# Reading a Mixed Surface: A 65-Residue Minibinder on an AIG2-Like Domain

Let's start with the chemical problem. The target is a gamma-glutamylcyclotransferase AIG2-like domain-containing protein, and the site we looked at was mixed. Nonpolar side chains (Y41, V113, I115) sat close to charged ones (E109, E114, E142, R147), and a loop from S111 to P117 offered its backbone as well. A binder had to cover the greasy patches without stranding the charges.

Target sequence: MSLYFAYGSCMNQEDLARSRVQATYVGTAVLRNYRLAFSRYSTYRGGGVADIVREPGEFVEGVLYEVGDFHALDRREGAPFVYRRRKVRVYPESLGGRWRWAWTYEVVEKSPVEIAPSREYALLIWEGARALSLEYRRKLKENLLGRMGEFL

Starting binder sequence: MSKEEIRKAIDEAEKLVFDNGKYVVFRVRVKGKYQYFFVPAKNIKNPAELRRAVEAVLREARRLA

Predicted complex (target, then binder):
Amino acid sequence: MSLYFAYGSCMNQEDLARSRVQATYVGTAVLRNYRLAFSRYSTYRGGGVADIVREPGEFVEGVLYEVGDFHALDRREGAPFVYRRRKVRVYPESLGGRWRWAWTYEVVEKSPVEIAPSREYALLIWEGARALSLEYRRKLKENLLGRMGEFL
Amino acid sequence: MSKEEIRKAIDEAEKLVFDNGKYVVFRVRVKGKYQYFFVPAKNIKNPAELRRAVEAVLREARRLA
Repeated sequence: MSLYFAYGSCMNQEDLARSRVQATYVGTAVLRNYRLAFSRYSTYRGGGVADIVREPGEFVEGVLYEVGDFHALDRREGAPFVYRRRKVRVYPESLGGRWRWAWTYEVVEKSPVEIAPSREYALLIWEGARALSLEYRRKLKENLLGRMGEFL
Repeated sequence: MSKEEIRKAIDEAEKLVFDNGKYVVFRVRVKGKYQYFFVPAKNIKNPAELRRAVEAVLREARRLA
């Protein structure tokens, strides 16, 4: 069993299940010194899709799953060409400051400008963020739903 | 991409303050729909950087068309 850190639409367990991914939710975690970005356009999603970019002093919250393999996730993410799977250090909420290696997905070819997610895709992320901290959810809502809805 | 296209896009760019001023938002029509592009405000400190940001936005929009 391996740890998988999800920070985008894969935080939405119902959406993840539609891709026949077998993953067991185990909690939430923080990825330090990265920020959430929308660095690639997806015609399927109709907008920018979630990515992580190294940014000292910033952080990304996400959910942790245990998975037996990554076959379905790699297929869902178009790995290794659209996203690539890589290891990152995450800080699970349950471990009080200790870190663990987890696998995550990062966009391979990043756009030099970020692209707004579609309303539907943003709602998937927002719905998947229910377990995340209040502080992070507030910031995420401002970025995804509140202000971005005015652009659609 | 011509100088005229860039100048016109700069003049007509919709600059929105987003996330407490951390981003500038550009609206561009792509395949009959508006697409919104985000550039960190820290990357747009003078007219030359603004032109560069608009060029990147327009180039990306053409790739999506």

The binder met this site mainly with three strands and its second helix. On strand 3, the backbones of Y36 and F38 hydrogen-bonded with those of the target's A116 and E114, while F37 lay against V113 and I115. Structures and outcomes alike came from computation; nothing here was measured at the bench. Each variant was compared with the parent sequence, meaning the best design so far.

## Helix 2 and the end of strand 1

The first variant carried the swap A56K, on helix 2. It was predicted to bind worse, so the parent sequence stayed. A56 had only grazed the target's P112 and V113, and the model could not place the lysine with confidence. A likely reason is that a long, charged chain suited this nonpolar spot poorly.

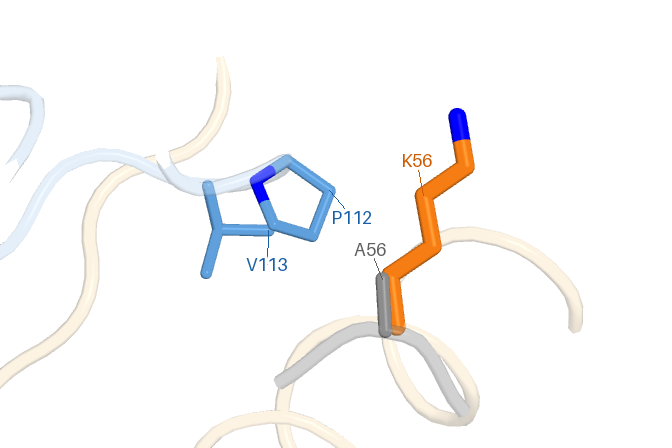
A56K on the binder, with the old side chain in gray, the new one in orange and the target's P112 and V113 in blue. The close-ups each come from a single predicted structure, whose polar contacts are dashed; some don't hold up in repeat predictions, and the text doesn't count them.

Next came D19V, at the end of strand 1. Computed binding was essentially unchanged, and the swap was not kept. D19 had no lasting contact with the target; V19 rested against G146. One small nonpolar contact may simply have been too little to matter.

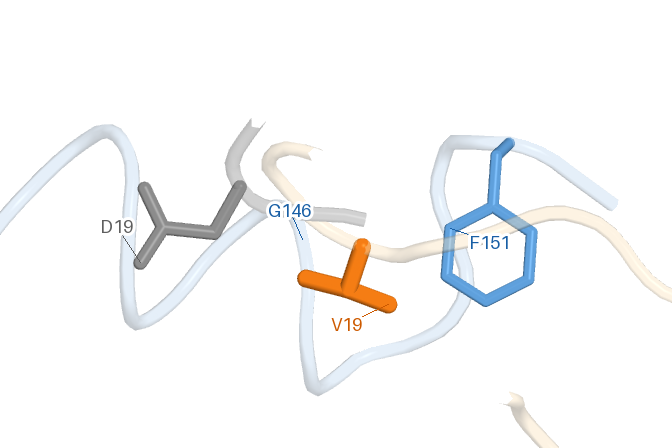
D19V, with the old binder laid onto the new pose and the target's G146 and F151 drawn.

## The middle of strand 3

Y36D replaced an aromatic ring with a small acid. Computed binding went up, and D36 was carried forward. Y36 had touched the target's F151 with its side chain; D36 gave that up but kept the backbone hydrogen bond with A116. Over on helix 2, E60 gained contact with S111. The ring's contact was evidently dispensable in the model, though the contacts don't show why aspartate did better.

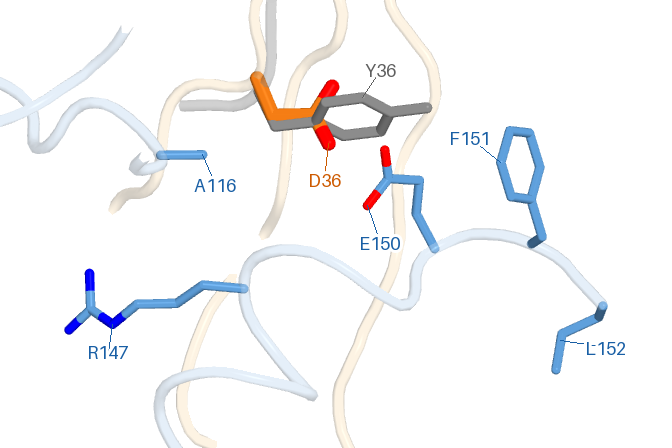
Y36D, with the target's A116, R147, E150, F151 and L152 drawn.

## Strand 2 and helix 2, facing R147 and the loop

Then Y23E, on strand 2. The predicted effect was negative, and the parent sequence stood. Y23 had hydrogen-bonded to the target's R147 and lain against it; E23 formed a salt bridge with the same arginine. Opposite charges met, yet that apparently did not make up for the lost tyrosine.

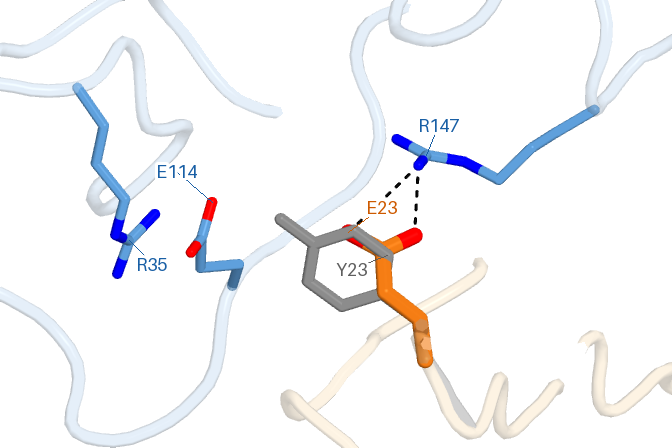
Y23E, with the target's R35, E114 and R147 drawn.

E60S shortened a helix 2 side chain. This variant was predicted to bind worse and was dropped. E60 had reached S111, V113 and I115 on the target, whereas S60 only brushed them. Y23 gained a hydrogen bond to E114 and A56 a contact with V113, but Q35 lost its contacts with Y41 and I115. Serine was probably too short to fill the space.

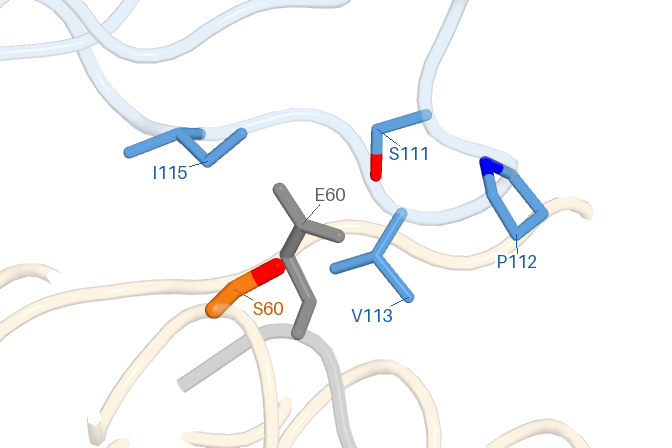
E60S, with the target's S111, P112, V113 and I115 drawn.

Back at position 23, Y23F removed just the hydroxyl. Computed binding held level, and Y23 was retained. The hydrogen bond to R147 disappeared, and F23 made only slight contact with E114 and R147. Elsewhere, K42 gained a salt bridge with the target's E55, while Q35 lost its contact with Y41. Set beside the glutamate variant, this suggests that the aromatic ring mattered more than the hydroxyl.

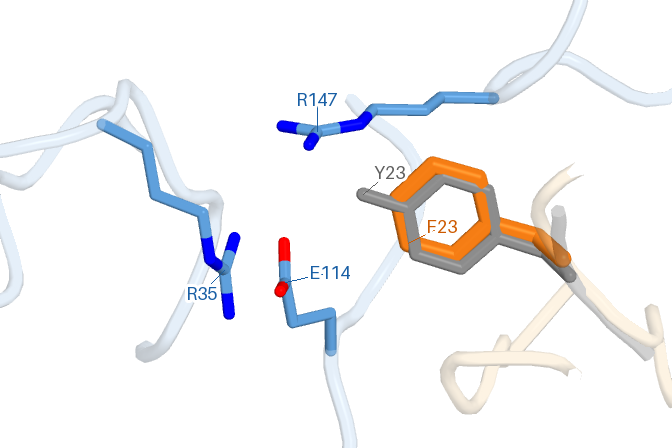
Y23F, with the target's R35, E114 and R147 drawn.

## Strands 1 and 3 together

Two swaps arrived at once: F18Y on strand 1 and Q35R on strand 3. Together they were predicted to impair binding by a large margin, and neither was kept. F18 had lain against the target's G146 and R147. Q35 had touched Y41 and I115, and its side chain had hydrogen-bonded to the backbone of A116. Neither replacement could be placed confidently. A charged arginine beside Y41 and I115 is a plausible culprit, but this pair alone cannot prove it.

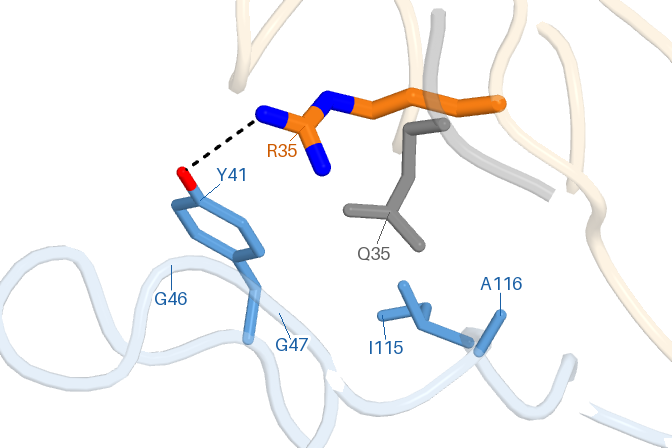
Q35R from the paired variant, with the target's Y41, G46, G47, I115 and A116 drawn.

Another pair followed, F18Q with D36F. It was predicted to bind worse, and the parent sequence remained in place. Q18 had no lasting contact with the target, while F36 kept its backbone bond with A116. The binder also settled differently: its own F38 now met the target's F38, and Q35 lost its hydrogen bond to A116. That lost bond may have contributed, but the blame could not yet be divided.

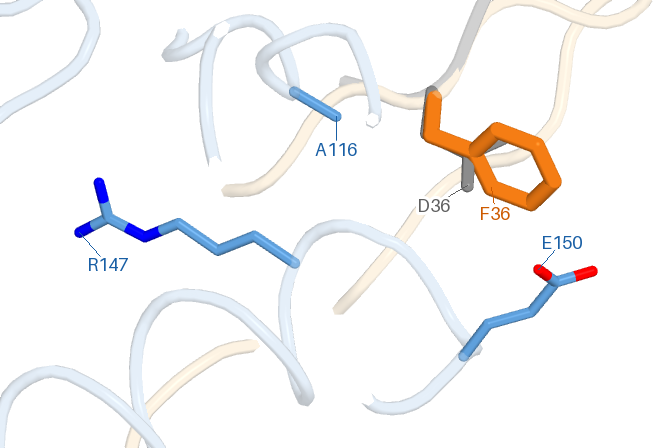
D36F from the paired variant, with the target's A116, R147 and E150 drawn.

F18Q was then tried alone. Computed binding barely moved, and F18 stayed. The glutamine again lost the contacts with G146 and R147, while R27 picked up one with L152. So the polar swap at 18 was tolerated by itself, and the earlier drop more likely came from D36F, or from the combination.

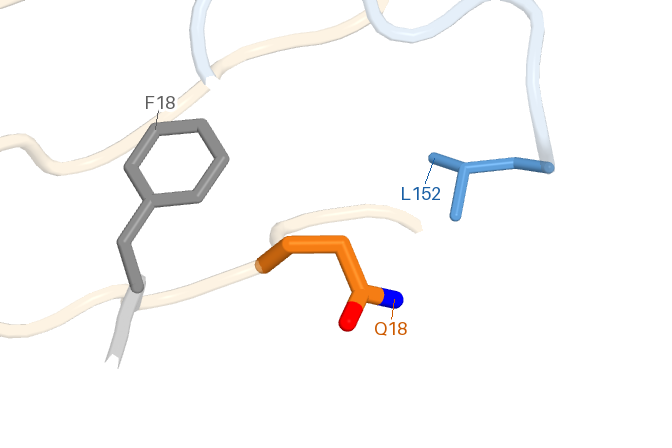
F18Q, with the old binder laid onto the new pose and the target's L152 drawn.

Q35I and F38R, both on strand 3, came as a pair. Computed binding went up by a large margin, and both were carried forward. I35 kept the contacts with Y41 and I115 but gave up the side-chain hydrogen bond to A116. R38 kept its backbone bond with E114 and added a salt bridge to that residue, plus hydrogen bonds to N143's side chain and backbone. The binder shifted, and V39, V57 and E60 lost contact with V113. The arginine's charge likely suited E114, but the two swaps were never separated.

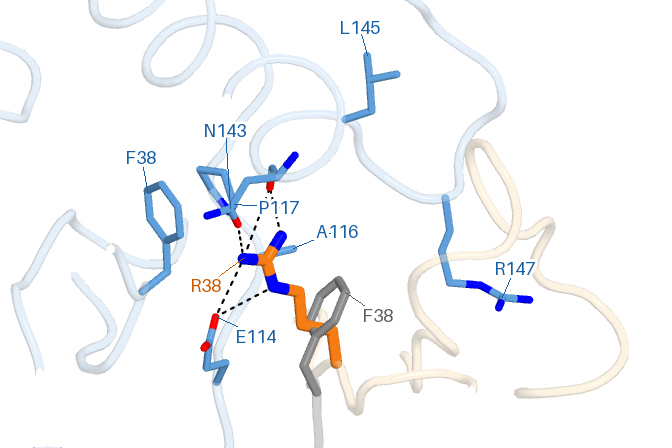
F38R from the paired variant, with the target's F38, E114, A116, P117, N143, L145 and R147 drawn.

## Loops away from the contact surface

K15I sat in a binder loop. This variant was predicted to bind better, and I15 joined the parent sequence. Neither the lysine nor the isoleucine had a lasting contact with the target. Nearby, though, F18 gained contact with M148, and N20 gained both a side-chain hydrogen bond to the backbone of G146 and a contact with G149. Any benefit was therefore probably indirect.

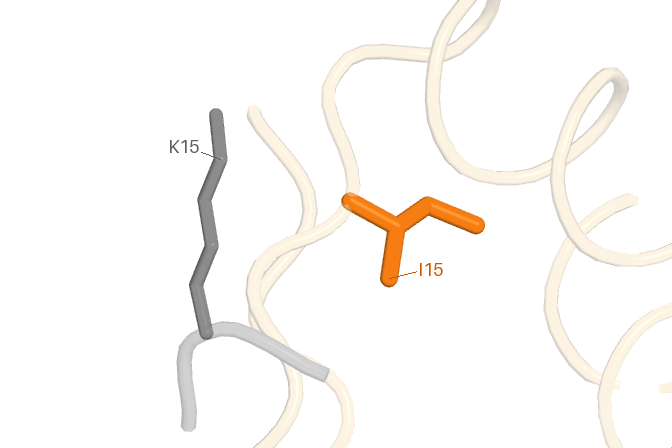
K15I, with the old binder laid onto the new pose and no target residue close enough to be drawn.

N43K changed another loop residue. The predicted effect was close to nil, and N43 stayed. Neither side chain had a lasting contact with the target, which fits a position that mattered little.

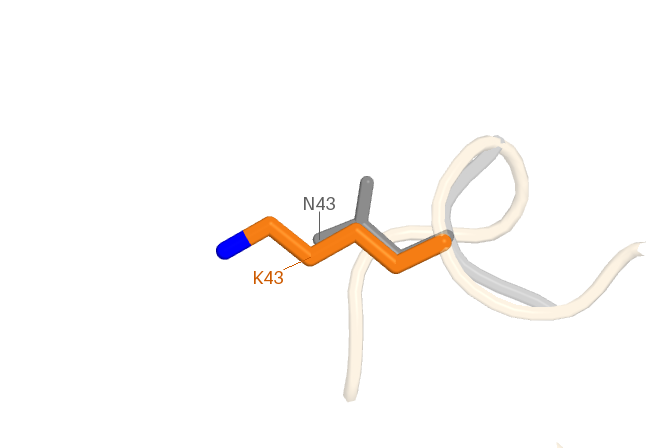
N43K, with no target residue close enough to be drawn.

## Strand 3 and its neighbor, revisited

F37V and R38T were introduced together. Computed binding went down by a large margin, and the parent sequence was kept. V37 still touched V113 but lost I115. T38 kept the backbone bond with E114 and gained a hydrogen bond to R147, but the salt bridge to E114 and the bonds to N143 were gone. The binder moved too: Y23 gained contacts with G146 and R147, while F18 and N20 lost some of theirs. Both new side chains were smaller, and lost reach is a fair guess, with no way to split the cost.

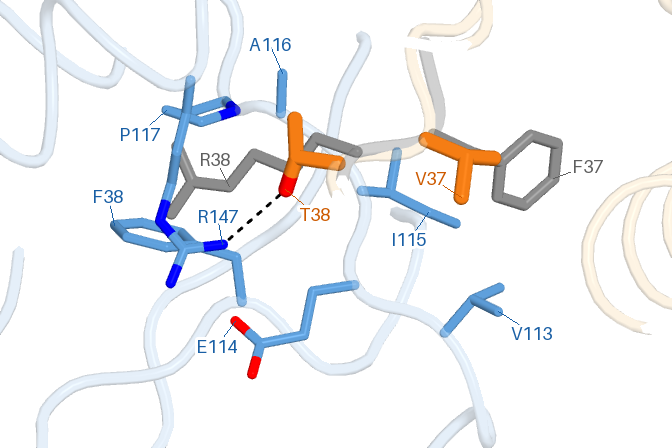
R38T and F37V, with the target's F38, V113, E114, I115, A116, P117 and R147 drawn.

R27D reversed a charge on strand 2, opposite the target's R147. It was predicted to bind worse and was not adopted. R27 had lain against R147 despite their like charges. D27 formed a salt bridge with it, as did D36, yet R38 lost its hydrogen bond to N143's side chain. On charge alone we would expect a gain, so the contacts leave this result largely unexplained.

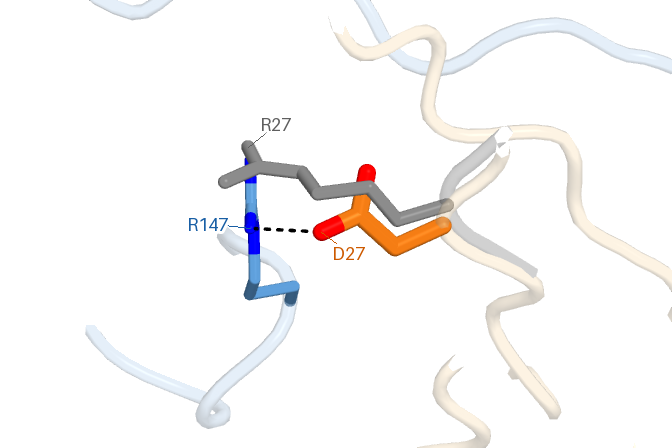
R27D, with the target's R147 drawn.

D36W put a large aromatic ring at position 36. Computed binding stayed about where it was, and D36 was retained. W36 kept the backbone bond with A116 and reached R147 and M148, but V25 and R27 lost their contacts with R147. The gains and losses may have offset each other.

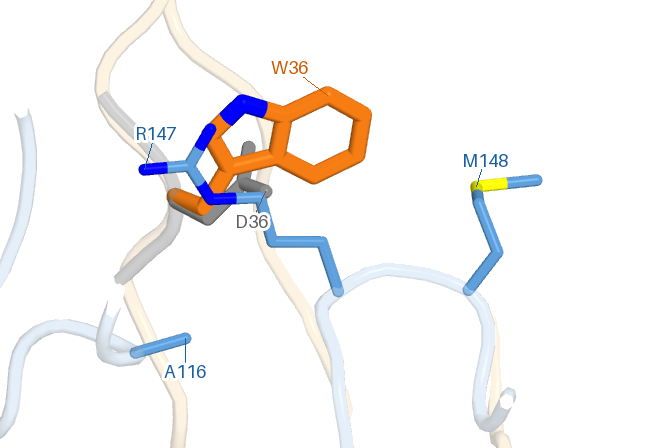
D36W, with the target's A116, R147 and M148 drawn.

F37H swapped one ring for a more polar one. The predicted effect was strongly negative, and F37 stayed. The phenylalanine had lain against V113 and I115; the histidine could not be placed with confidence. A polar ring was probably a poor match for that nonpolar pair.

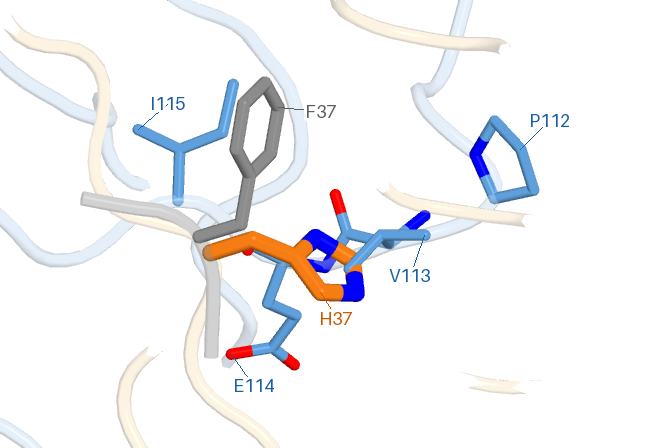
F37H, with the variant laid onto the earlier design's pose and the target's P112, V113, E114 and I115 drawn.

The best design overall was therefore the parent sequence carrying Y36D, Q35I, F38R and K15I, predicted to bind far better than the starting design.

Final binder sequence: MSKEEIRKAIDEAEILVFDNGKYVVFRVRVKGKYIDFRVPAKNIKNPAELRRAVEAVLREARRLA

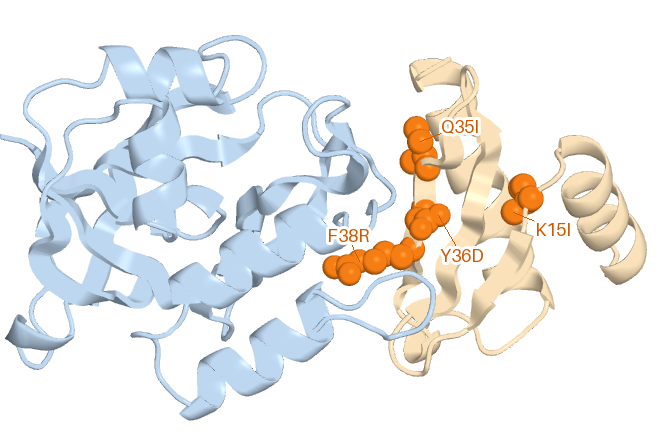
The whole final complex, with the target in pale blue, the binder in pale orange and the side chains that differ from the start as orange spheres.

## What this target wants from a binder

The predictions favor strand 3 as the core of the interface. Position 37 wants phenylalanine against V113 and I115: histidine was costly alone, and valine was costly alongside R38T. Position 35 seems to suit a nonpolar side chain near Y41, and position 38 an arginine that can reach E114 and N143, though those two gains came together. At position 36 the backbone bond with A116 persisted throughout; aspartate was preferred to tyrosine, and tryptophan did equally well.

Around that core, the predictions favor an aromatic residue at 23, glutamate at 60 and a small residue at 56. Acids at 23 and 27 are best avoided, even though both paired with R147: an opposite charge was not enough. Position 18 tolerated glutamine in an earlier parent sequence, and positions 19 and 43 were forgiving. Isoleucine at 15 helped without touching the target, so residues outside the interface deserve attention too. K22, V57, R63 and L64 also met the target in the final model, but they were never varied, so their importance remains open.